# Design review: a minibinder for an ATP-binding cassette domain

A binder at this site must cover exposed hydrophobic side chains, many of them on loops, while accommodating the backbone groups and arginines around them. Burying the greasy surface is generally favorable, but burying a polar group without a partner carries a cost. The target was an ATP-binding cassette domain-containing protein from Oceanospirillales, and the binder was a helical design of 63 residues. All structures and binding outcomes here were computational predictions, not measurements.

Target sequence: MQGILQLRSISLSFGSEPIIQGLNLTVQPGEIVALMGPSGCGKSTFLSALCGLIPEQFQFSGEVLLGQQNLTQLPLAKRQVGMLFQEDLLFPHMSVKGNLAFALPQGLSRHERHHQVMVLLDEVGMTALADRDPATLSGGQKARISLLRTLLAKPQLLLLDEPFSKLDQVTRSQFRQLVWSYITRYQLPTLLVTHDSADIPGHCSQVIQLPYLGSTLC

Starting binder: MELTKEEILKLFKIMAKLDPEFAEEILKTHGSVEDYVEEFLEIFKENSANLKHLIETAIARNQ

Folding the sequences together gives this model.
């Protein structure tokens, strides 16, 4: 079975302070599992740790598997994980369309990259921003462009950290539908971190509250 | 896990290949690639660990 995410006995702590103890979770292709909890509870750190980015003072243990591959043992660049952080992380002095084209897979010509970028921008109503420097964008516009960059990379696993928080309500609704349709279309296992229950899709299979302590399933 | 000057230089080469006007603009505004690298590190100093995923993935894809 390709594309099943398995988290086996995952634990995460900050020094001696536990955040997650013994989490076992299976995420099927196309399935969305939400993680909720108060600000600063370690939601973003948990997602980063799954990518192989464990900040100093945090300890992470357990195994991360995707299909038959043990991601825990792979370097960060080989895990084929799409990650959207709470910060937009757009590259300064490179246009919006350049930032988006940066994420596209190898083997595309410049014209193919331009076309795919412009189609996506048109679908979300942001074509007019294509030539802008990201420094001129609002925070909400930056956040949406950053999310589009993650989706264009065509990952095999999605980790989304507050992907909608900077969008106005109309744009948020439209963009959620695009993200959900992409997840469904490509059958991607997805973890969604959010503090806002309105961002949890109706077809979300599980909602996990952080901190996850006491391994109530053991 | 911090970004290195070497990583940002590799990223600059990728960005310049994708957008040649970007490279010209940097040389005009910063005078050197090294000065751009210093600005990049300063801008992202508090997010270097998070940005590392994007940069290492891009380097691996373009090597």
């Amino acid at each position: 079975m390709q594309g099943i995410l398995q988290l086996r006995s995952i634990s995460l702590s900050f020094g001696s302070e536990p955040i997650i103890q013994g989490l076992n979770l299976t995420v099927q292709p196309g399935e969305i599992v939400a993680l909720m909890g108060p600000s600063g509870c370690g939601k973003s750190t948990f997602l980063s740790a799954l990518c192989g980015l464990i900040p100093e003072q945090f300890q992470f243990s357990g195994e991360v598997l995707l299909g038959q591959q043990n991601l825990t043992q792979l370097p960060l660049a080989k895990r084929q994980v799409g990650m959207l952080f709470q910060e937009d992380l757009l590259f300064p002095h490179m246009s919006v369309k350049g930032n988006l084209a940066f994420a596209l897979p190898q083997g595309l010509s410049r014209h193919e990259r331009h076309h795919q970028v412009m189609v996506l921008l048109d679908e979300v109503g942001m074509t007019a921003l294509a030539d802008r420097d990201p420094a001129t964008l609002s925070g909400g516009q930056k956040a949406r462009i950053s999310l589009l960059r993650t989706l264009l990379a065509k990952p095999q696993l999605l980790l989304l950290d507050e992907p909608f928080s900077k969008l106005d309500q109309v744009t948020r609704s439209q963009f959620r539908q695009l993200v959900w349709s992409y997840i469904t279309r490509y059958q991607l296992p997805t973890l969604l971190v959010t503090h806002d229950s309105a961002d949890i899709p109706g077809h979300c299979s599980q909602v996990i509250q952080l901190p996850y302590l006491g391994s109530t399933l053991c | 896990m911090e970004l290195t000057k070497e990583e940002i230089l590799k990223l600059f080469k990728i960005m310049a290949k994708l957008d040649p006007e970007f490279a010209e603009e940097i040389l005009k505004t910063h005078g050197s690639v090294e000065d751009y690298v210093e600005e990049f590190l300063e801008i992202f100093k508090e997010n270097s660990a998070n940005l590392k995923h994007l940069i290492e993935t891009a380097i691996a894809r373009n090597q």

Each mutant was made from, and compared with, the baseline, meaning the best design up to that point. Residues belong to the binder unless identified as the target's.

## Helix 2 and the face of helix 4

The p.Pro20Val + p.Phe22Leu mutant was predicted to engage the target less strongly than the starting baseline did. In helix 2, Pro20 had rested against target Arg110, whereas valine found no lasting partner. Phe22 had spanned target His93 and Met94, and the smaller leucine reached only the methionine. Either loss of coverage could have contributed.

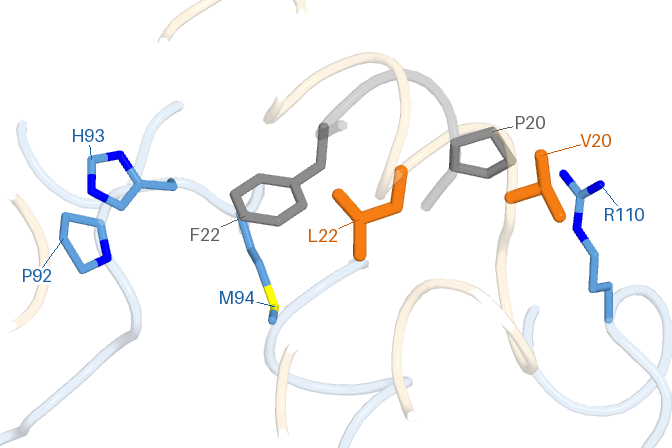
The edits p.Pro20Val + p.Phe22Leu, with old side chains in gray, new ones in orange, and target Pro92, His93, Met94 and Arg110 in blue. Dashes in these pictures mark polar contacts in a single prediction; the description keeps to bonds found in a majority of the models.

With p.Leu54Lys + p.Gln63Ile, the modelled complex seemed far more loosely bound, and the binder could not be placed reliably. Leu54 in helix 4 had leaned on target Leu89, while the terminal Gln63 had only grazed target Gln106. Putting a charge into a leucine-to-leucine contact was the likelier cause, although the edits were not separated.

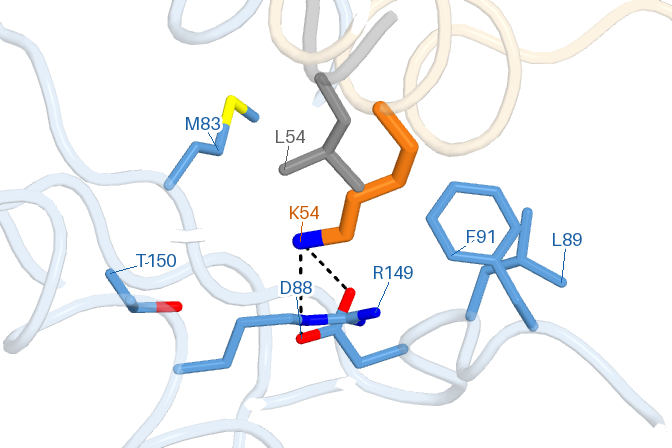
The edit p.Leu54Lys near target Met83, Leu89, Phe91 and Arg149.

## Around target Pro92, His93 and Phe102

With p.Leu18Tyr + p.Tyr36Phe + p.Glu39Met + p.Glu56Lys, the predicted association deteriorated sharply. In helix 1, Tyr18 gained a hydrogen bond to target Arg113 but gave up leucine's contact with target Phe102. In helix 3, Phe36, lacking tyrosine's hydroxyl, lost the hydrogen bond to the backbone of target Pro92 and the packing against target His93. Positions 39 and 56 stayed marginal, which suggested that the changes at 18 and 36 mattered more.

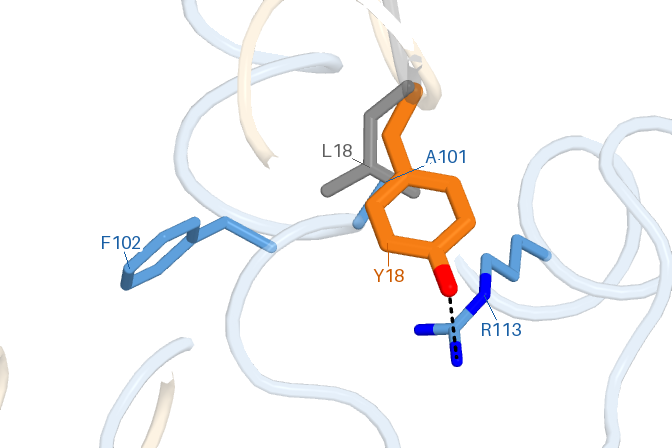
The edit p.Leu18Tyr beside target Ala101, Phe102 and Arg113.

As a result of p.Phe22Tyr + p.Tyr36Phe + p.Glu39Leu + p.Phe44Tyr, much predicted affinity was lost. Tyr22 and Tyr44 kept their rings' contacts and added hydrogen bonds to the target backbone at Pro92 and Leu90, respectively. However, Phe36 again lacked its bond to target Pro92, and position 39 lost its faint touch on target His93. New hydrogen bonds were not enough, perhaps because each buried hydroxyl must first give up its bonds to water.

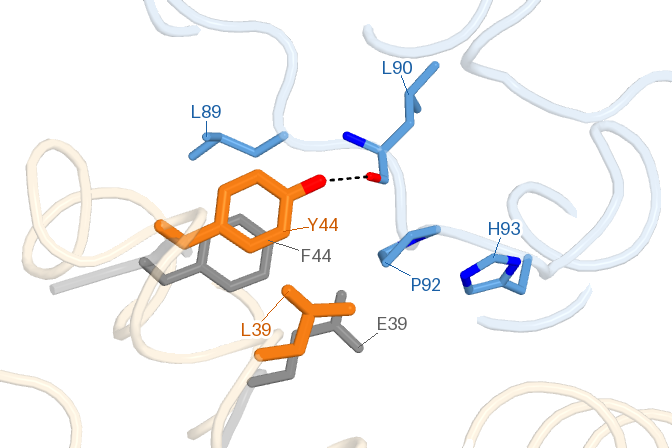
The edits p.Glu39Leu + p.Phe44Tyr with target Leu89, Leu90, Pro92 and His93.

The p.Leu18Ile + p.Leu54Ala mutant was predicted to engage the target far less strongly than the baseline did, and gave no trustworthy bound structure. Leu18 had met target Phe102 and Arg113, and isoleucine's different branching may have fitted poorly there. Alanine at 54 was probably too short to cover target Leu89. Together with the lysine mutant, this pointed to a need for nonpolar bulk at 54, though each carried a second edit.

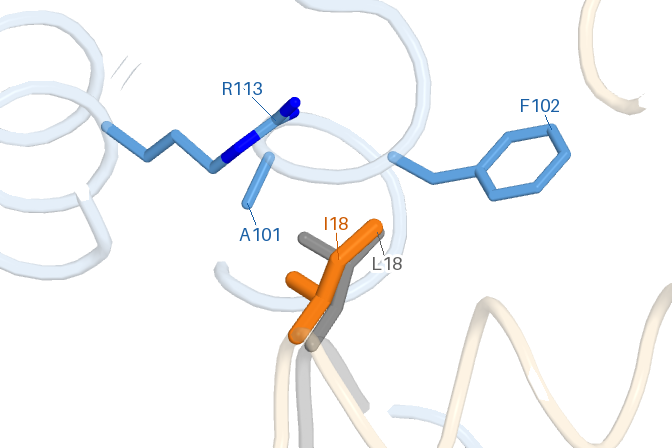
The edit p.Leu18Ile near target Ala101, Phe102 and Arg113.

## Along helix 4 and its neighbors

With p.Ile26Val + p.Glu56Arg, the computed complex seemed more loosely bound. Removing one carbon at position 26 in helix 2 ended its contact with target His93, while Arg56 merely skimmed the surface near target Leu76, as glutamate had. A few contacts formed elsewhere, including Leu54 with target Arg149, but apparently did not compensate.

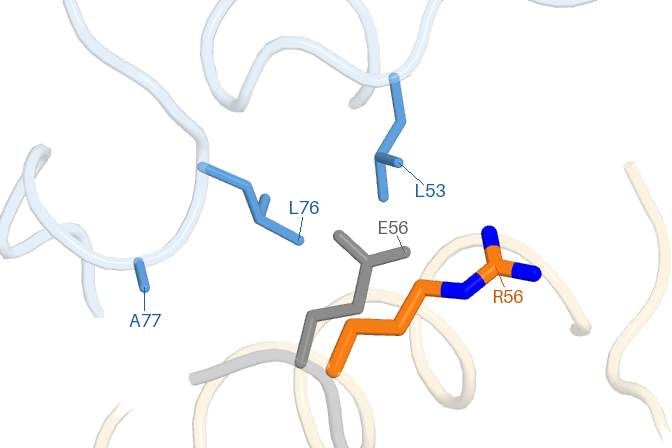
The edit p.Glu56Arg with target Leu53, Leu76 and Ala77.

With p.Met1Lys + p.Arg61Ser, the modelled association deteriorated. Met1 had made a hydrophobic contact with target Leu53 that lysine did not keep. Arg61, near the end of helix 4, had hydrogen-bonded to the backbone of target Ala103 and Ala153, whereas serine only brushed that region. Arginine's length and multiple donors probably suited backbone carbonyls that a short side chain could not reach.

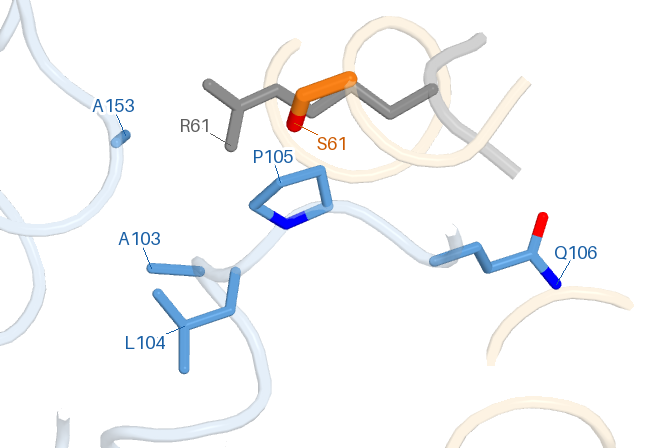
The edit p.Arg61Ser beside target Ala103, Pro105, Gln106 and Ala153.

As a result of p.Tyr36Asn + p.His53Val, expected affinity fell steeply, and no dependable binding arrangement emerged. His53 in helix 4 had nestled among target Cys51, Leu76 and Met83 and hydrogen-bonded to the backbone of target Val81. Valine's side chain cannot form that bond, and asparagine lacks the reach with which Tyr36 had bonded to target Pro92. Either edit could have removed an anchor.

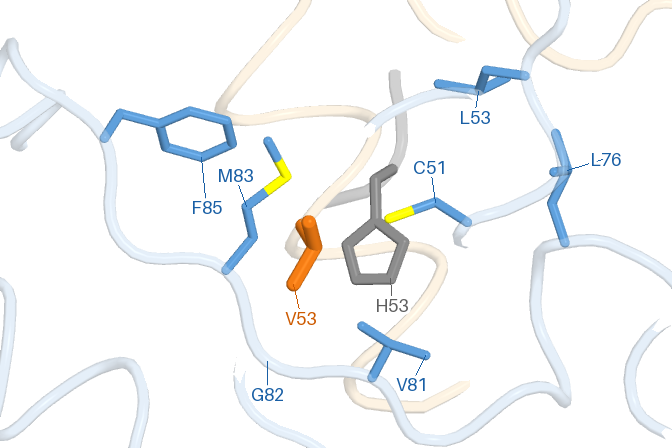
The edit p.His53Val among target Cys51, Leu76, Val81 and Met83.

The p.Phe22Leu + p.Phe44Thr + p.Ala49Leu + p.Lys52Ile mutant was computed to engage the target much less strongly than the baseline did, with its position left uncertain. Phe22 had covered target His93 and Met94, and Phe44 in helix 3 had covered target Leu89 and Pro92. Losing both rings plausibly uncovered much of that loop. Extra hydrophobicity at 49 and 52, which had lain near target Leu53, did not rescue the design.

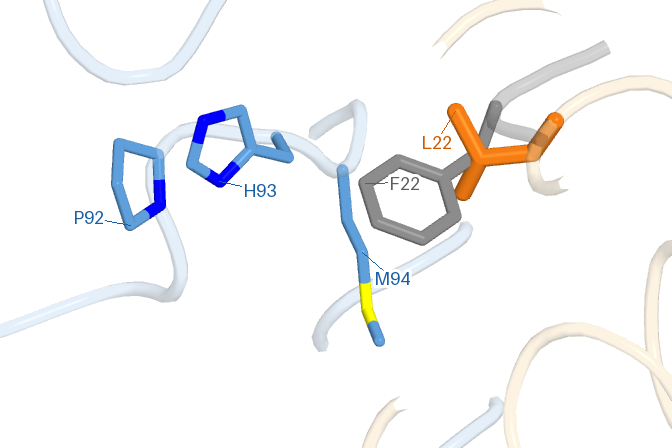
The edit p.Phe22Leu with target Pro92, His93 and Met94.

With p.Glu56Ala + p.Thr57Ile, the predicted complex seemed more loosely bound. Both helix 4 residues had lightly touched target Leu76 and Ala77, and Ile57 now sat against that leucine. Elsewhere, Leu18 parted from target Arg113 and Leu51 from target Leu89, so the local gain may have disturbed the wider fit. The starting design remained the baseline.

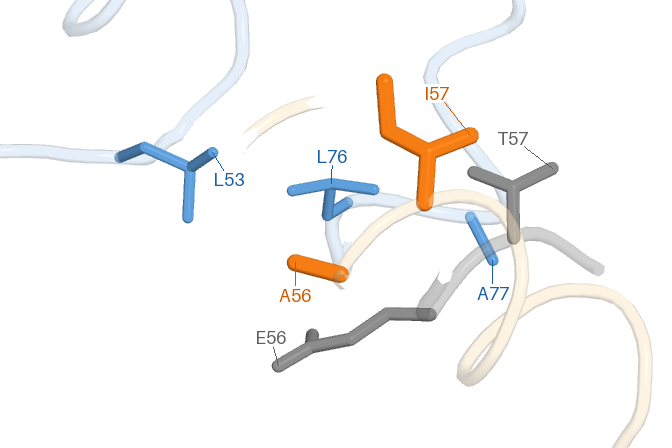
The edits p.Glu56Ala + p.Thr57Ile near target Leu53, Leu76 and Ala77.

With p.Met15Asn + p.Ala23Lys + p.Glu39Lys + p.His53Tyr, the predicted association improved, and all four edits entered the baseline. Tyr53 retained histidine's contacts with target Leu76, Val81 and Met83, exchanged target Cys51 for Phe85, and added a hydrogen bond to the backbone of target Met83. Asn15 in helix 1 surrendered methionine's contacts with target Phe91 and Met94, and neither lysine held a steady contact.

The binder also shifted, bringing Phe12 onto target Phe91 and Asp19 into a hydrogen bond with target Gln106, while Leu11 and Leu18 left target Phe102. A larger ring that could both pack and bond made Tyr53 an attractive explanation, but no mutant isolated it.

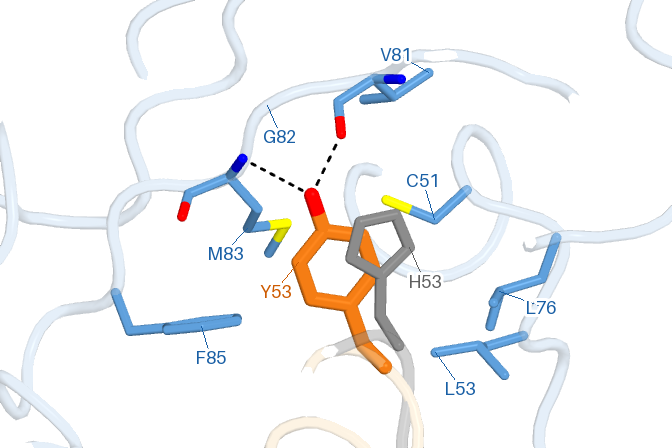
The edit p.His53Tyr among target Leu76, Val81, Met83 and Phe85.

## The target's central loop and polar rim

As a result of p.Tyr36Ile + p.Ile55Val, a large amount of predicted affinity was lost against the new baseline. Ile36 lay against target His93 but could not reproduce the hydrogen bond to target Pro92, and Val55 lost a glancing contact with target Phe102. The binder moved, separating Phe12 from target Phe91 and Asp19 from target Gln106. The pattern again suggested that Tyr36 helped set the binder's orientation.

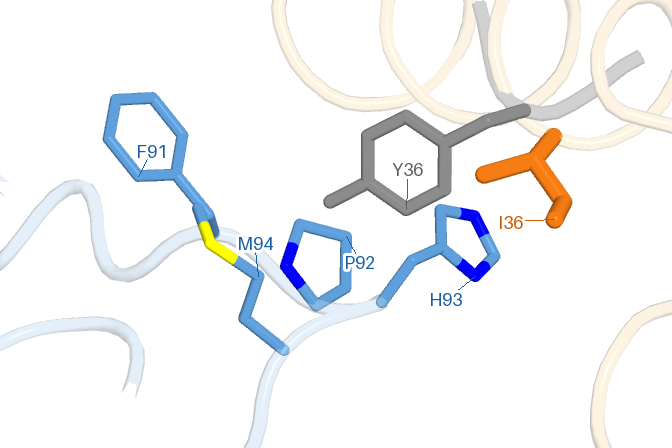
The edit p.Tyr36Ile beside target Phe91, Pro92, His93 and Met94.

The p.Leu18Ser + p.Glu21Trp + p.Ala60Met + p.Arg61Val mutant was predicted to engage the target far less strongly than the baseline did. Glu21 in helix 2 had formed salt bridges with target Arg110 and Arg113, which tryptophan traded for packing around target Ala101 and Phe102. Val61 lost arginine's hydrogen bonds to the backbone of target Phe102 and Ala103, Met60 left target Ala77, and position 18 remained peripheral. Nonpolar surface seemed a poor substitute for matched polar interactions.

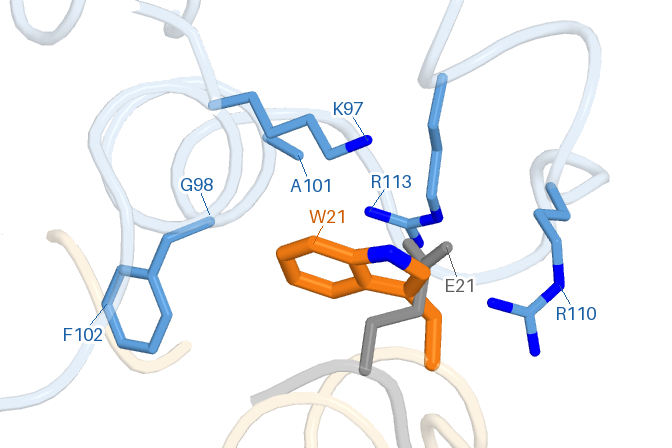
The edit p.Glu21Trp with target Gly98, Ala101, Phe102, Arg110 and Arg113.

With p.Asp19Glu + p.Phe22Ile + p.Ile43Val + p.Glu46Arg, the modelled complex seemed much more loosely bound. Loop residue Asp19 had paired with target Gln106 and Arg113, but the binder shifted and the longer glutamate bonded to target Ser95 instead. Phe22 had bridged target Phe91, Met94 and Phe102, whereas isoleucine met only target His93. In helix 3, Val43 lost hold of target Pro92. Arg46 removed a likely repulsion from target Glu87, but the other losses apparently dominated.

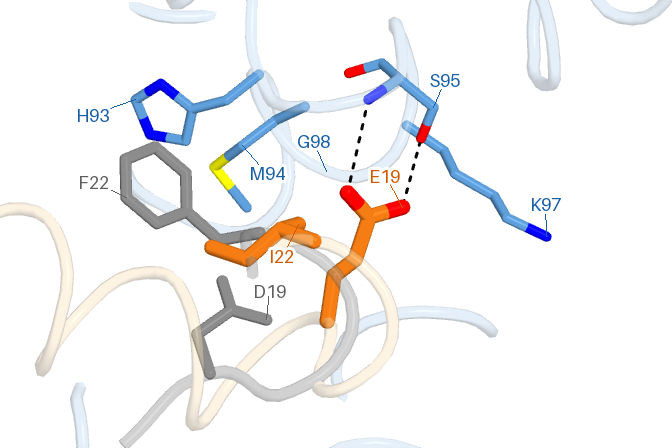
The edits p.Asp19Glu + p.Phe22Ile near target His93, Met94, Ser95 and Gly98, with the old binder laid onto the new pose.

With p.Phe12Val + p.Ile43Arg, the computed association deteriorated markedly. Valine lost the aromatic contact between helix 1 and target Phe91. Arginine replaced isoleucine's contact with target Pro92 by a probably repulsive approach to target Lys142. The binder moved, and Asp19 lost its polar partners as well.

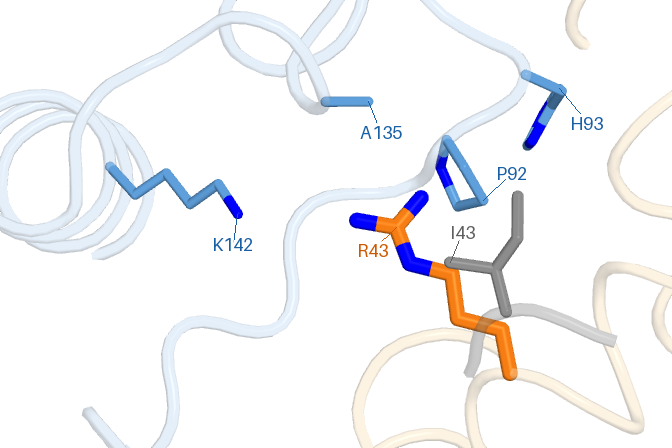
The edit p.Ile43Arg near target Pro92, His93, Ala135 and Lys142.

As a result of p.Asn15Asp + p.Glu25Gln + p.Ala58Gly + p.Arg61Ile, predicted affinity dropped greatly, leaving no reliable structure to inspect. Asn15 had been marginal, Glu25 in helix 2 had hydrogen-bonded to target Ser95, and Ala58 had sat against target Phe102. Glycine removes a methyl group and tends to destabilize helices, while isoleucine cannot make Arg61's side-chain bonds. A weakened grip by helix 4 was therefore one plausible cause.

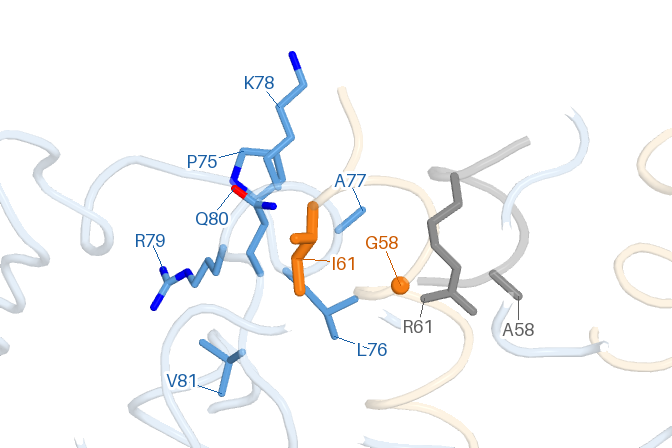
The edits p.Ala58Gly + p.Arg61Ile, with the mutant laid onto the earlier design's pose and target Pro75 through Val81 drawn.

## The amino terminus and the region of helix 3

The p.Glu2Lys + p.Glu42Asp mutant was predicted to engage the target far more strongly than the baseline did, and both edits were carried forward. Neither position, in the amino-terminal loop or in helix 3, had a steady target contact before or after. Elsewhere, Tyr36 settled onto target Pro92, Phe40 onto target His93 and Asn47 onto target Leu89, while Glu25 released target Ser95. The effect may have been indirect, and the contacts did not explain it.

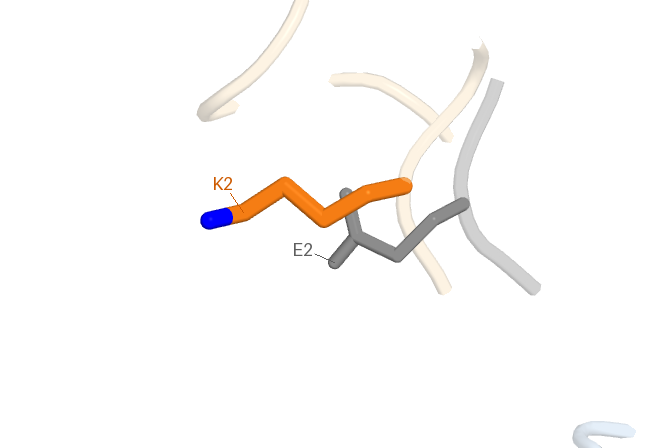
The edit p.Glu2Lys, with no target residue close enough to be drawn.

With p.Phe40Thr + p.Ala49Pro, the modelled complex seemed far more loosely bound, so the baseline stood. Phe40 in helix 3 had covered target Pro92 and His93, and threonine reached neither. Ala49 had touched target Phe85, whereas proline only skirted target Leu53 and may have reshaped the start of helix 4. The binder shifted, pulling Phe12 off target Phe91 and Asp19 off target Gln106.

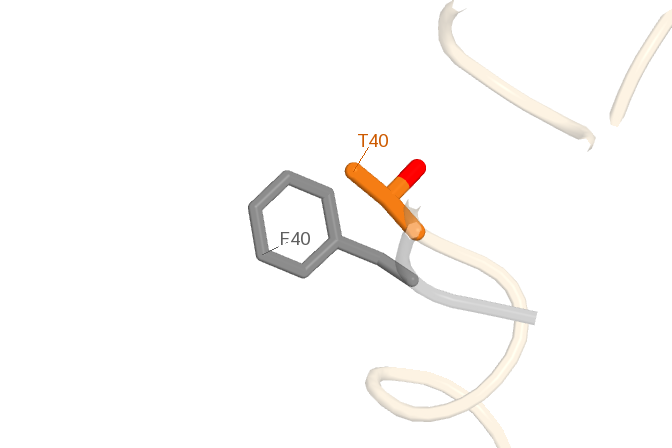
The edit p.Phe40Thr, with the old binder laid onto the new pose and no target residue near enough to be drawn.

## The whole interface

The best design carried p.Glu2Lys + p.Met15Asn + p.Ala23Lys + p.Glu39Lys + p.Glu42Asp + p.His53Tyr. It was predicted to bind far better than the starting design, and its interface was modelled with confidence.

Final binder: MKLTKEEILKLFKINAKLDPEFKEEILKTHGSVEDYVEKFLDIFKENSANLKYLIETAIARNQ

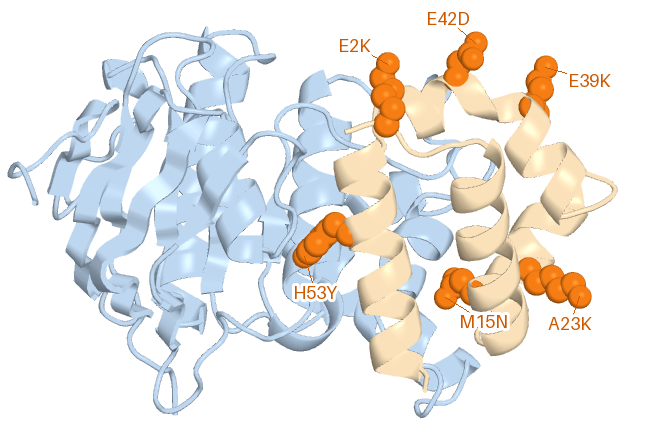
The final complex, with the target in pale blue, the binder in pale orange and side chains that differ from the start as orange spheres.

Because every mutant combined edits, the preferences at individual positions remained inferences. The predictions favored aromatic coverage of the target loop from Leu89 to Met94, supplied by the binder's Phe12, Phe22, Phe40 and Phe44. They also favored nonpolar support from helix 4, with Leu51 and Leu54 against target Leu89 and Ala58 against target Phe102.

Around that core, they favored side chains long enough to hydrogen-bond to the target backbone: Tyr36 to target Pro92, Tyr53 to target Val81 and Met83, and Arg61 to target Phe102 and Ala103. Acidic residues suited the rim, where Asp19 bonded to target Gln106, Glu21 paired with target Arg113, and Glu24 paired with target Arg110. Lys2 and Asp42 were favored as a pair despite lying outside the interface.

The predictions disfavored mutants that replaced the core rings with smaller side chains, put a positive charge at 43 or 54, removed the hydrogen-bonding groups at 36 or 61, or traded the rim's salt bridges for hydrophobic bulk.